# Side-chain substitutions in a nanobody against YqaB

The starting design was a 122-residue nanobody modelled against the fructose-1-phosphate phosphatase YqaB, with all three of its binding loops (CDRs) resting on the target. Every structure and binding change described here was predicted by computation, and none was observed experimentally.

Target sequence: MPESPVAVLDIDGTLIDSNYQHALAWYRALRSVDEIHPVWRLHRLIGMGGDQLVTEIGGADLERRAGDRARERQGEEVDALLAEMSPLPGARDLLTAVKKRGHRLVLASSAQQRHVDAFLDKLDARDLVDAWTSSADVENSKPAPDLLETALKKLGVPADTPSVVVGDSVWDIEAAKRAGMPAIAVRSGGFGDDELRHAGAIALYDTPGDLARSLDETPLA

Starting nanobody: QVQLVESGGGMVQPGGSLRLSCAASGFTFSYYFMSWVRRAPGKGPEWVSTILQGGFFKYYADSVKGRFTISRDNAKNTLYLQMNSLKPEDTALYYCARVRFFNKREIEFDYWGQGTQVTVSS

Modelled complex:
Amino acid sequence: MPESPVAVLDIDGTLIDSNYQHALAWYRALRSVDEIHPVWRLHRLIGMGGDQLVTEIGGADLERRAGDRARERQGEEVDALLAEMSPLPGARDLLTAVKKRGHRLVLASSAQQRHVDAFLDKLDARDLVDAWTSSADVENSKPAPDLLETALKKLGVPADTPSVVVGDSVWDIEAAKRAGMPAIAVRSGGFGDDELRHAGAIALYDTPGDLARSLDETPLA
Amino acid sequence: QVQLVESGGGMVQPGGSLRLSCAASGFTFSYYFMSWVRRAPGKGPEWVSTILQGGFFKYYADSVKGRFTISRDNAKNTLYLQMNSLKPEDTALYYCARVRFFNKREIEFDYWGQGTQVTVSS
């Protein structure tokens, strides 16, 4: 029998109900540098790290002119919204169910470290998960595979260790594809069924709780 | 342009073995799930096996479990099917297919090869 695969889980939109708050935070941050981009377009990019999001929404010119300022301001806008970002239904049940089945569990986030710390506290996850990442750990965010590779490094396992990604965005799915990992998607990040399927998700669930109850149907059995 | 080219088919007696290969080009092979699908004379396509990107997760139709082994070599952009203990019922045209979507309940393919004939008879 092969050893149980590593479970690599995203935080925002996957375990914490935060994608729209992040989109609003970006809207406000970009507005502070005279850039107005509709919140729905910004939501489409949530799941990318700030290192790629600014270029994607406004191009190399915006990145050069105001990228650092926008990222700093976005972090401040998130600080003001943290209190309302709650665990998604069944988020901790999913973490528990994965660990019960013998999987090593790493949380792969590109959020700023202080925000990841807050999310770990909200989930009461520090003693349950085996490792986690933040933006301080990576140079390239999703959809680049760097975050997933860094997550395995933090566990002290080889980069080719069998792993399964759980995420909520097409960016999670694409990063998993590039890293050679299958990906399970949850709908709770606000990405649509068809786009998650076409990006390559092997399974779709409404919430982390729904996935927790169905793990035996997935490679995380 | 995506190309999938199967080889390794032939005639074999019941109980024999064959190894099929599929050479892939025109896309990043390691990004995709890959499958073998077969079509027996006068019948529709039958899914045989699927392997995920890293080669660690493998799935088989009940009719071939224990006899067939799927594998891939991402450095050579090649998919394989080792077929052992062959039966007359395994006679079919075997296709290499690139998977567009796969879960336990459904599978969809977006590109296919031309197929390689496997004939199992006395």

Numbering runs sequentially along each chain and follows no antibody scheme. In CDR1, Tyr31 lay against target Lys177 and Arg178, and Phe33 against target Ile202. In CDR2, Leu52, Phe56 and Phe57 covered a nonpolar target patch of Pro5, Pro162, Val164, Pro182 and Pro219, while Gln53 hydrogen-bonded to the target backbone. In CDR3, Phe101, Glu106 and Glu108 gathered around target Arg197, and Arg100 hydrogen-bonded to target His198.

## Glutamate at 53, arginine at 104

The first candidate, with glutamate in place of Gln53 and arginine in place of Lys104, was predicted to weaken binding. Gln53 had touched target Gly180 and bonded to the backbone of Met181, while Lys104 had rested on target Glu217. Glutamate lacks glutamine's hydrogen-bond donor, which may have mattered, but the candidate could not be placed reliably. The start remained the running best.

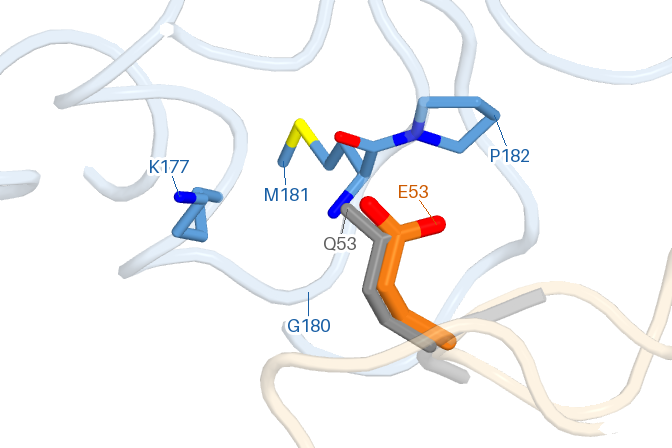
Glutamate (orange) in place of Gln53 (gray), with target Lys177, Gly180, Met181 and Pro182 in blue. Here and below, any dashes link polar atoms that lie close in one sampled model; the description keeps to bonds found in a majority of the models.

## Threonine at 103, lysine at 105

Threonine in place of Asn103, with lysine in place of Arg105, was predicted to strengthen binding. Asn103 had grazed target Ile202, and threonine grazed Ala201 as well; neither residue at 105 made lasting contact. Elsewhere, Phe101 gained packing against target His198, and Glu108 lost its salt bridge to target Arg197. These contacts did not clearly explain the gain. Both substitutions were carried forward.

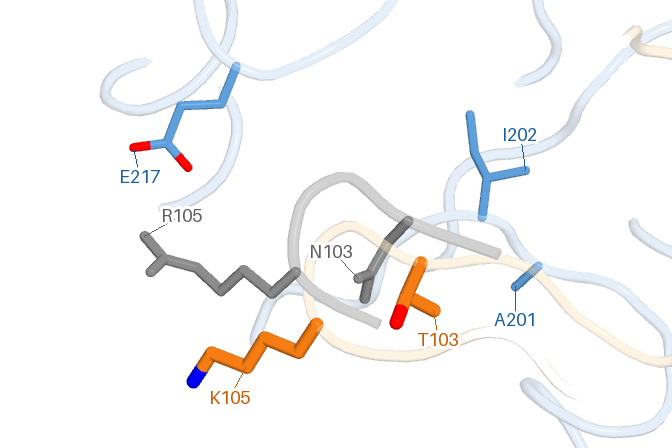
Threonine in place of Asn103 and lysine in place of Arg105, with target Ala201, Ile202 and Glu217.

## Tryptophan at 31, asparagine at 106

Tryptophan in place of Tyr31 and asparagine in place of Glu106 were together predicted to weaken binding greatly. No dependable pose emerged. The larger ring may have fitted poorly against target Lys177 and Arg178, and neutral asparagine could not reproduce the salt bridge from Glu106 to target Arg197.

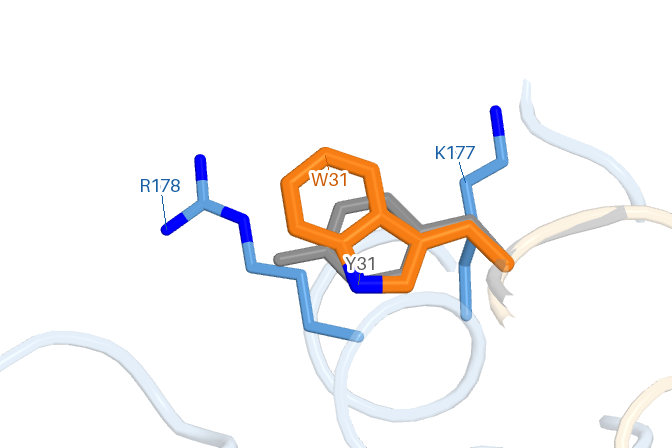
Tryptophan in place of Tyr31, overlaid on the earlier pose beside target Lys177 and Arg178.

## Tryptophan at 53, glutamine at 101

With tryptophan in place of Gln53 and glutamine in place of Phe101, binding was predicted to weaken sharply, and the nanobody's position became uncertain. Phe101 had leaned on target Arg197 and His198. Losing that ring, crowding the target backbone around Gly180 and Met181, or both could have been responsible.

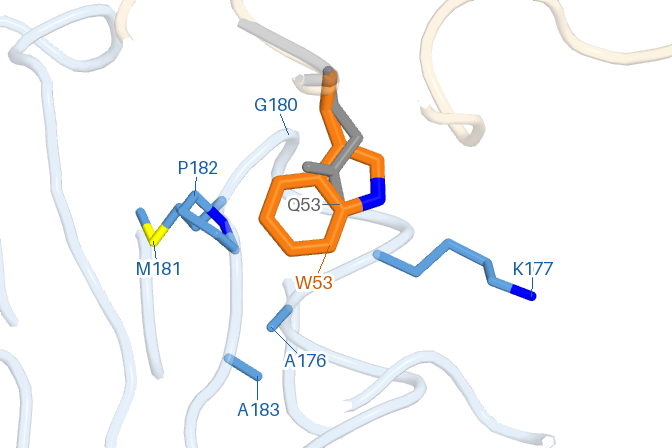
Tryptophan in place of Gln53, overlaid on the earlier pose near target Lys177, Gly180, Met181 and Pro182.

## Arginine at 56, glycine at 106

Arginine in place of Phe56, paired with glycine in place of Glu106, was predicted to weaken binding substantially and gave no trustworthy pose. A charged side chain replaced the ring on target Pro162, and glycine removed the carboxylate paired with target Arg197. Their effects could not be separated.

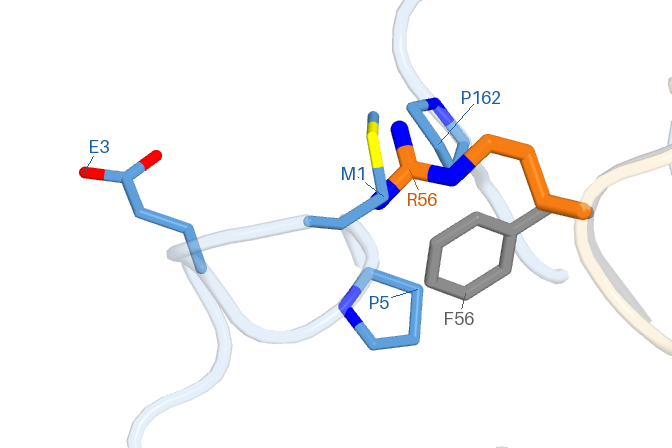
Arginine in place of Phe56, overlaid on the earlier pose near target Pro5 and Pro162.

## Aspartate at 31, threonine at 100

A candidate carrying aspartate in place of Tyr31 and threonine in place of Arg100 was predicted to weaken binding markedly. It could not be positioned with confidence. An acid might seem suited to target Lys177 and Arg178, but aspartate offers little surface to cover their long side chains. Threonine was perhaps too short to reach target His198, where Arg100 had packed.

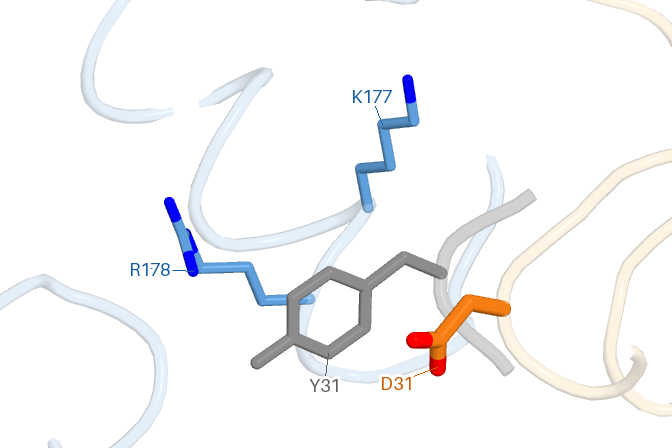
Aspartate in place of Tyr31, with target Lys177 and Arg178.

## Glutamate at 31, glycine at 56

Glutamate in place of Tyr31 and glycine in place of Phe56 were predicted to weaken binding severely, leaving the pose unresolved. The likely cost was the removal of two rings, one from target Lys177 and Arg178 and the other from target Pro162.

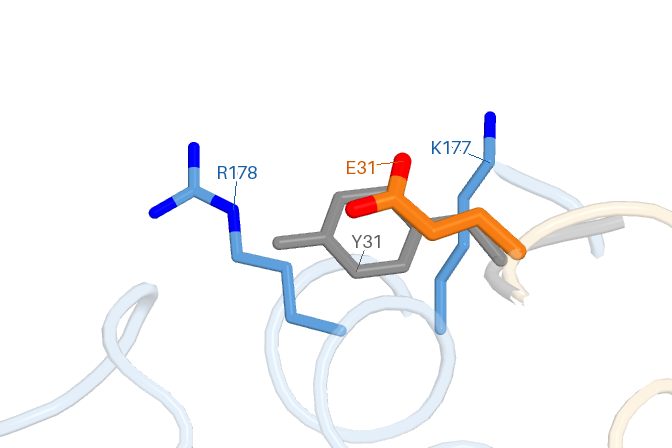
Glutamate in place of Tyr31, with target Lys177 and Arg178.

## Phenylalanine at 103

On its own, phenylalanine in place of Thr103 was predicted to strengthen binding. Where threonine had only brushed the surface, the ring lay against target Arg197, Ile202, Ala203 and Leu204. Binder Lys104 also gained a backbone-to-backbone hydrogen bond with target Ile202.

Covering this largely nonpolar stretch apparently outweighed three losses: Phe101 left target His198, Lys104 left target Glu217, and Glu106 lost its salt bridge to target Arg197. This candidate became the running best.

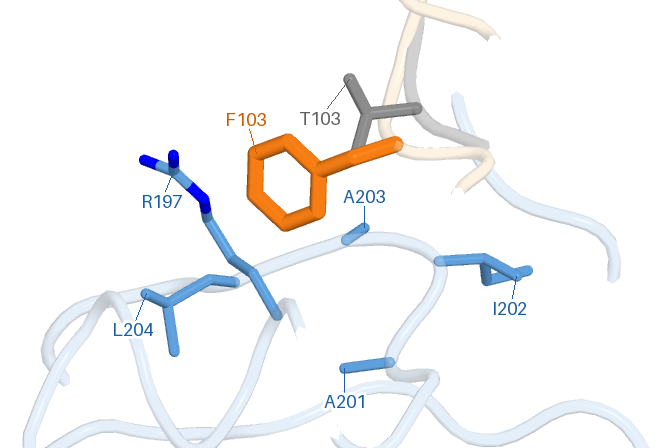
Phenylalanine in place of Thr103, with target Arg197 and Ala201 through Leu204.

## Aspartate at 57

Aspartate in place of Phe57 was predicted to weaken binding greatly, and no reliable pose was found. The ring had nestled among target Pro5, Val164, Pro182 and Pro219. These nonpolar side chains cannot compensate a carboxylate for shedding water, so both lost packing and misplaced charge probably contributed.

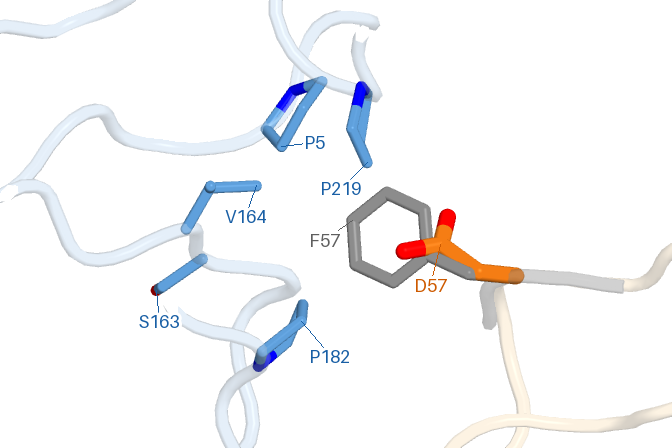
Aspartate in place of Phe57, overlaid on the earlier pose among target Pro5, Val164, Pro182 and Pro219.

## Asparagine at 33, phenylalanine at 59

Combining asparagine in place of Phe33 with phenylalanine in place of Tyr59 was predicted to weaken binding. Position 33 went from packing against target Ile202 to skimming it, and position 59 lost its faint contact with target Pro219. Gln53 switched its hydrogen bond from the backbone of target Met181 to that of Lys177, and Phe103 left target Arg197 and Ile202. The cost may therefore have been partly indirect.

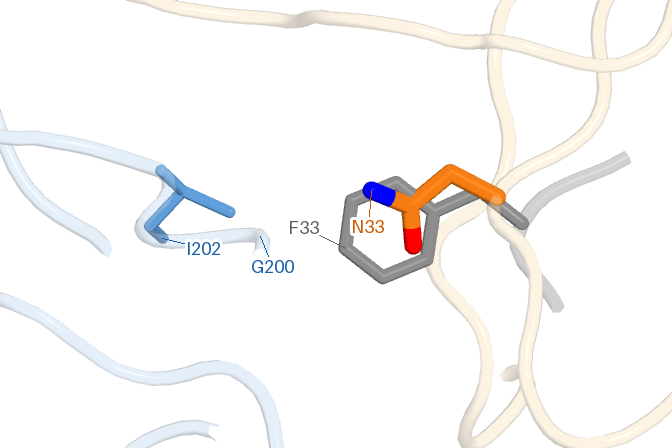
Asparagine in place of Phe33, with target Gly200 and Ile202.

## Glycine at 33, leucine at 53

With glycine in place of Phe33 and leucine in place of Gln53, binding was predicted to strengthen. Position 33 gave up target Ile202, and leucine traded glutamine's hydrogen bond for packing against target Lys177, Met181 and Pro182.

The pose also shifted. Phe56 reached target Asp160, and Phe101 reached target Ala201 and Ile202, while Phe103 left target Arg197 and Ile202 and Lys104 lost its backbone bond. Removing the ring at 33 may have allowed the loops to resettle. Both substitutions entered the running best.

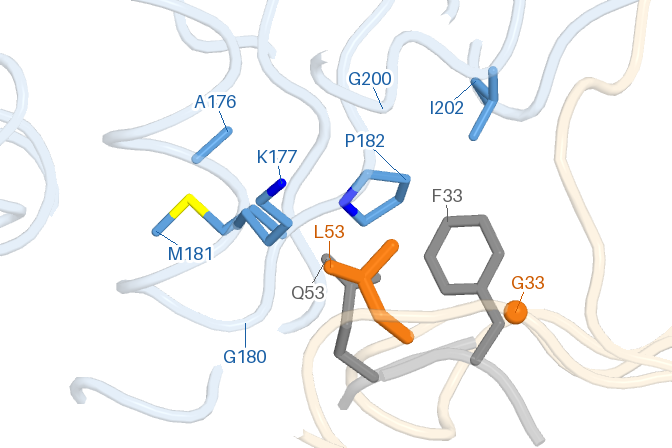
Leucine in place of Gln53 and glycine in place of Phe33, with target Lys177, Met181, Pro182 and Ile202.

## Arginine at 101, threonine at 103

Arginine in place of Phe101, alongside threonine in place of Phe103, was predicted to weaken binding sharply. No convincing pose remained. The two rings had together covered target Arg197 and Ala201 through Leu204. Their replacements probably sacrificed that nonpolar cover and may have brought another positive charge near target Arg197.

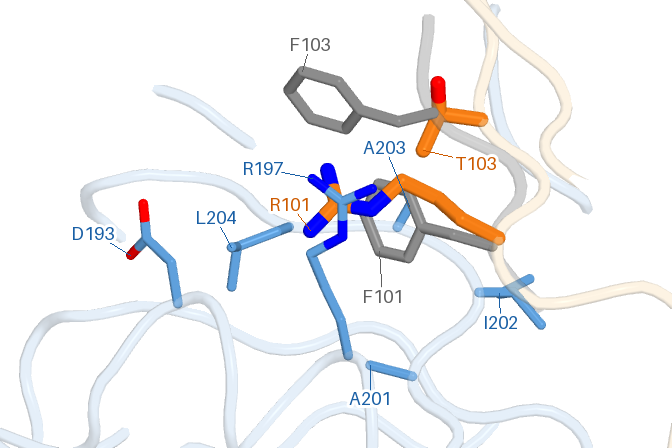
Arginine in place of Phe101 and threonine in place of Phe103, overlaid on the earlier pose near target Arg197 and Ala201 through Leu204.

## Proline at 31, threonine at 100

Proline in place of Tyr31 and threonine in place of Arg100 were predicted to weaken binding considerably. Proline kept contact with target Lys177 but not Arg178, and Phe56 lost target Asp160. Threonine removed a positive charge from beside target Arg197 and scarcely touched it. Any relief from repulsion was apparently too small to offset the losses.

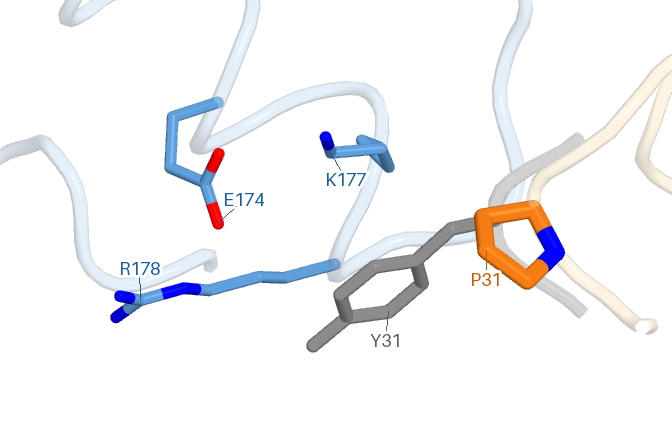
Proline in place of Tyr31, with target Glu174, Lys177 and Arg178.

## Glutamine at 53

Putting glutamine back in place of Leu53 was predicted to weaken binding. Packing against target Lys177, Met181 and Pro182 gave way to glancing contacts with Gly180, Pro182, Gly200 and Ile202, and Phe103 lost target Leu204. This single substitution isolated leucine's advantage when position 33 was glycine, plausibly a matter of better nonpolar fit.

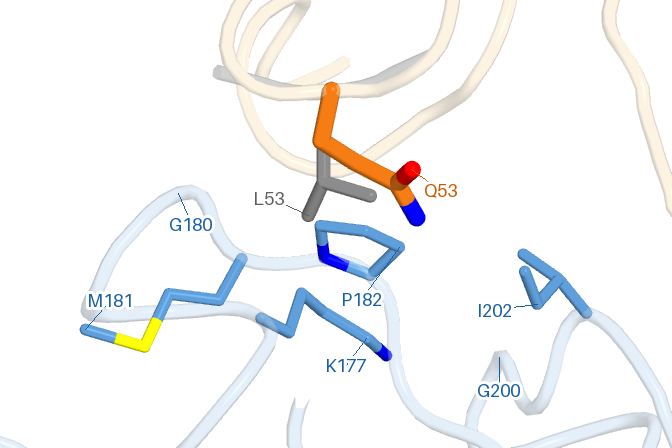
Glutamine in place of Leu53, with target Lys177, Gly180, Met181 and Pro182.

## Phenylalanine at 52, leucine at 100

A candidate with phenylalanine in place of Leu52 and leucine in place of Arg100 was predicted to weaken binding. Position 52 exchanged target Pro182 for Ile202 and Pro219, Leu100 only brushed target Arg197 and Ala201, and Phe56 lost target Asp160. The larger ring may have disturbed CDR2, although neither substitution was tested alone.

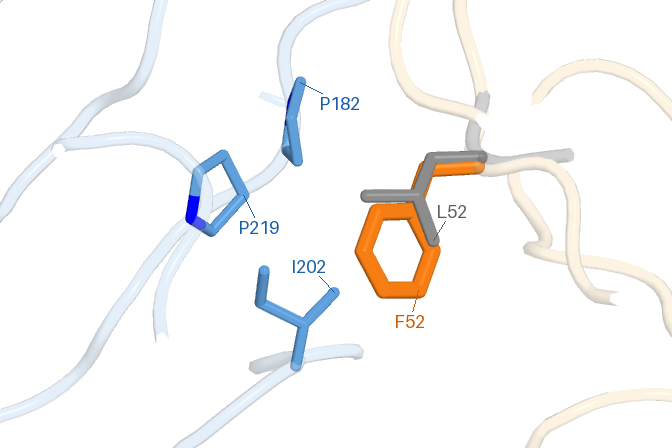
Phenylalanine in place of Leu52, with target Pro182, Ile202 and Pro219.

## Leucine at 59

Leucine in place of Tyr59 was predicted to weaken binding greatly. Tyrosine had only grazed target Pro219, and leucine made no stable contact, so direct interactions hardly explained the size of the effect. However, binder Tyr31, Leu53 and Phe56 lost target Arg178, Lys177 and Asp160, respectively, suggesting that Tyr59 helped hold the interface in position.

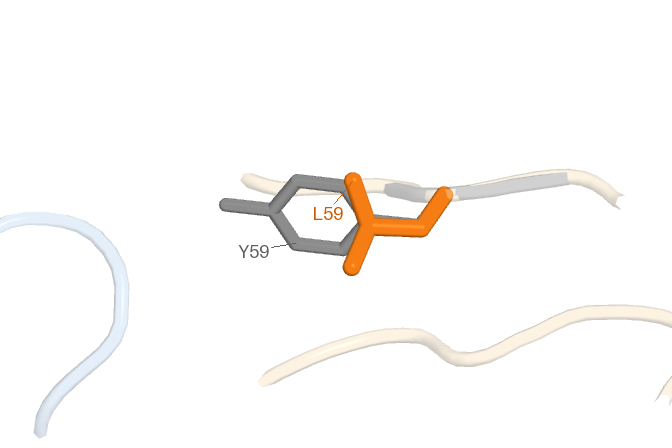
Leucine in place of Tyr59, with the earlier binder overlaid on the new pose and no target residue near enough to draw.

## Glutamate at 31, glutamine at 53

Glutamate in place of Tyr31, with glutamine in place of Leu53, was predicted to weaken binding severely. Glu31 kept target Lys177 but lost Arg178, and Gln53 packed only against target Gly180. Glu106 regained its salt bridge to target Arg197, but Phe56 lost target Asp160 and Phe103 lost target Leu204. Glutamine alone had cost less, suggesting that replacing Tyr31 added to the penalty.

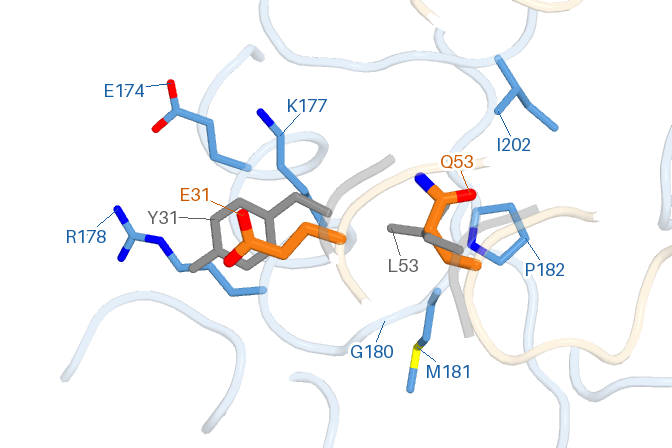
Glutamine in place of Leu53 and glutamate in place of Tyr31, with target Lys177, Arg178, Gly180 and Pro182.

## The resulting design

The best design overall carried glycine in place of Phe33, leucine in place of Gln53, phenylalanine in place of Asn103 and lysine in place of Arg105. Together these were predicted to strengthen binding greatly over the start, with moderate confidence in the modelled interface.

Final nanobody: QVQLVESGGGMVQPGGSLRLSCAASGFTFSYYGMSWVRRAPGKGPEWVSTILLGGFFKYYADSVKGRFTISRDNAKNTLYLQMNSLKPEDTALYYCARVRFFFKKEIEFDYWGQGTQVTVSS

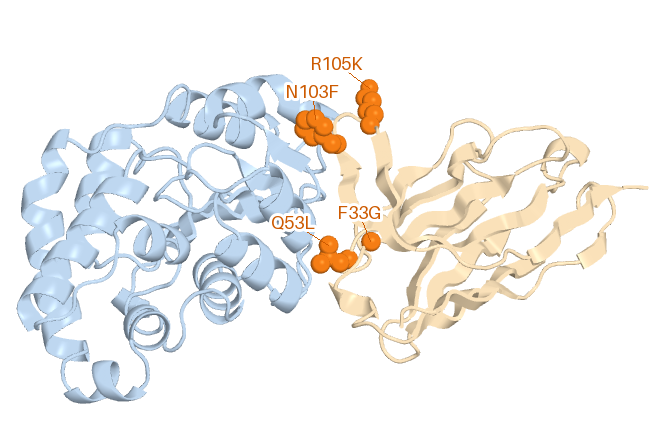
The final complex, with the target pale blue, the nanobody pale orange and side chains that differ from the start as orange spheres.

## What this target wants from a binder

The predictions favored nonpolar cover over two target patches. On the proline-rich patch, that meant leucines at binder positions 52 and 53 and phenylalanines at 56 and 57, with glycine at 33 accompanying Leu53. Along target Ala201 through Leu204, it meant rings at 101 and 103, with binder Phe102 packing against target Ile202 and bonding to its backbone.

At the charged edges, the favored design kept Tyr31 against target Lys177 and Arg178 and paired Glu108 with target Arg197, whereas the Glu106 salt bridge appeared dispensable. Every candidate that replaced Tyr31 or Arg100 fared worse, though each carried a second substitution.

The predictions argued most directly against aspartate at 57, glutamine at 53 alongside Gly33, and leucine in place of the seemingly peripheral Tyr59. More broadly, they disfavored trading an interface ring for a charge, even one that complemented the nearby target residues.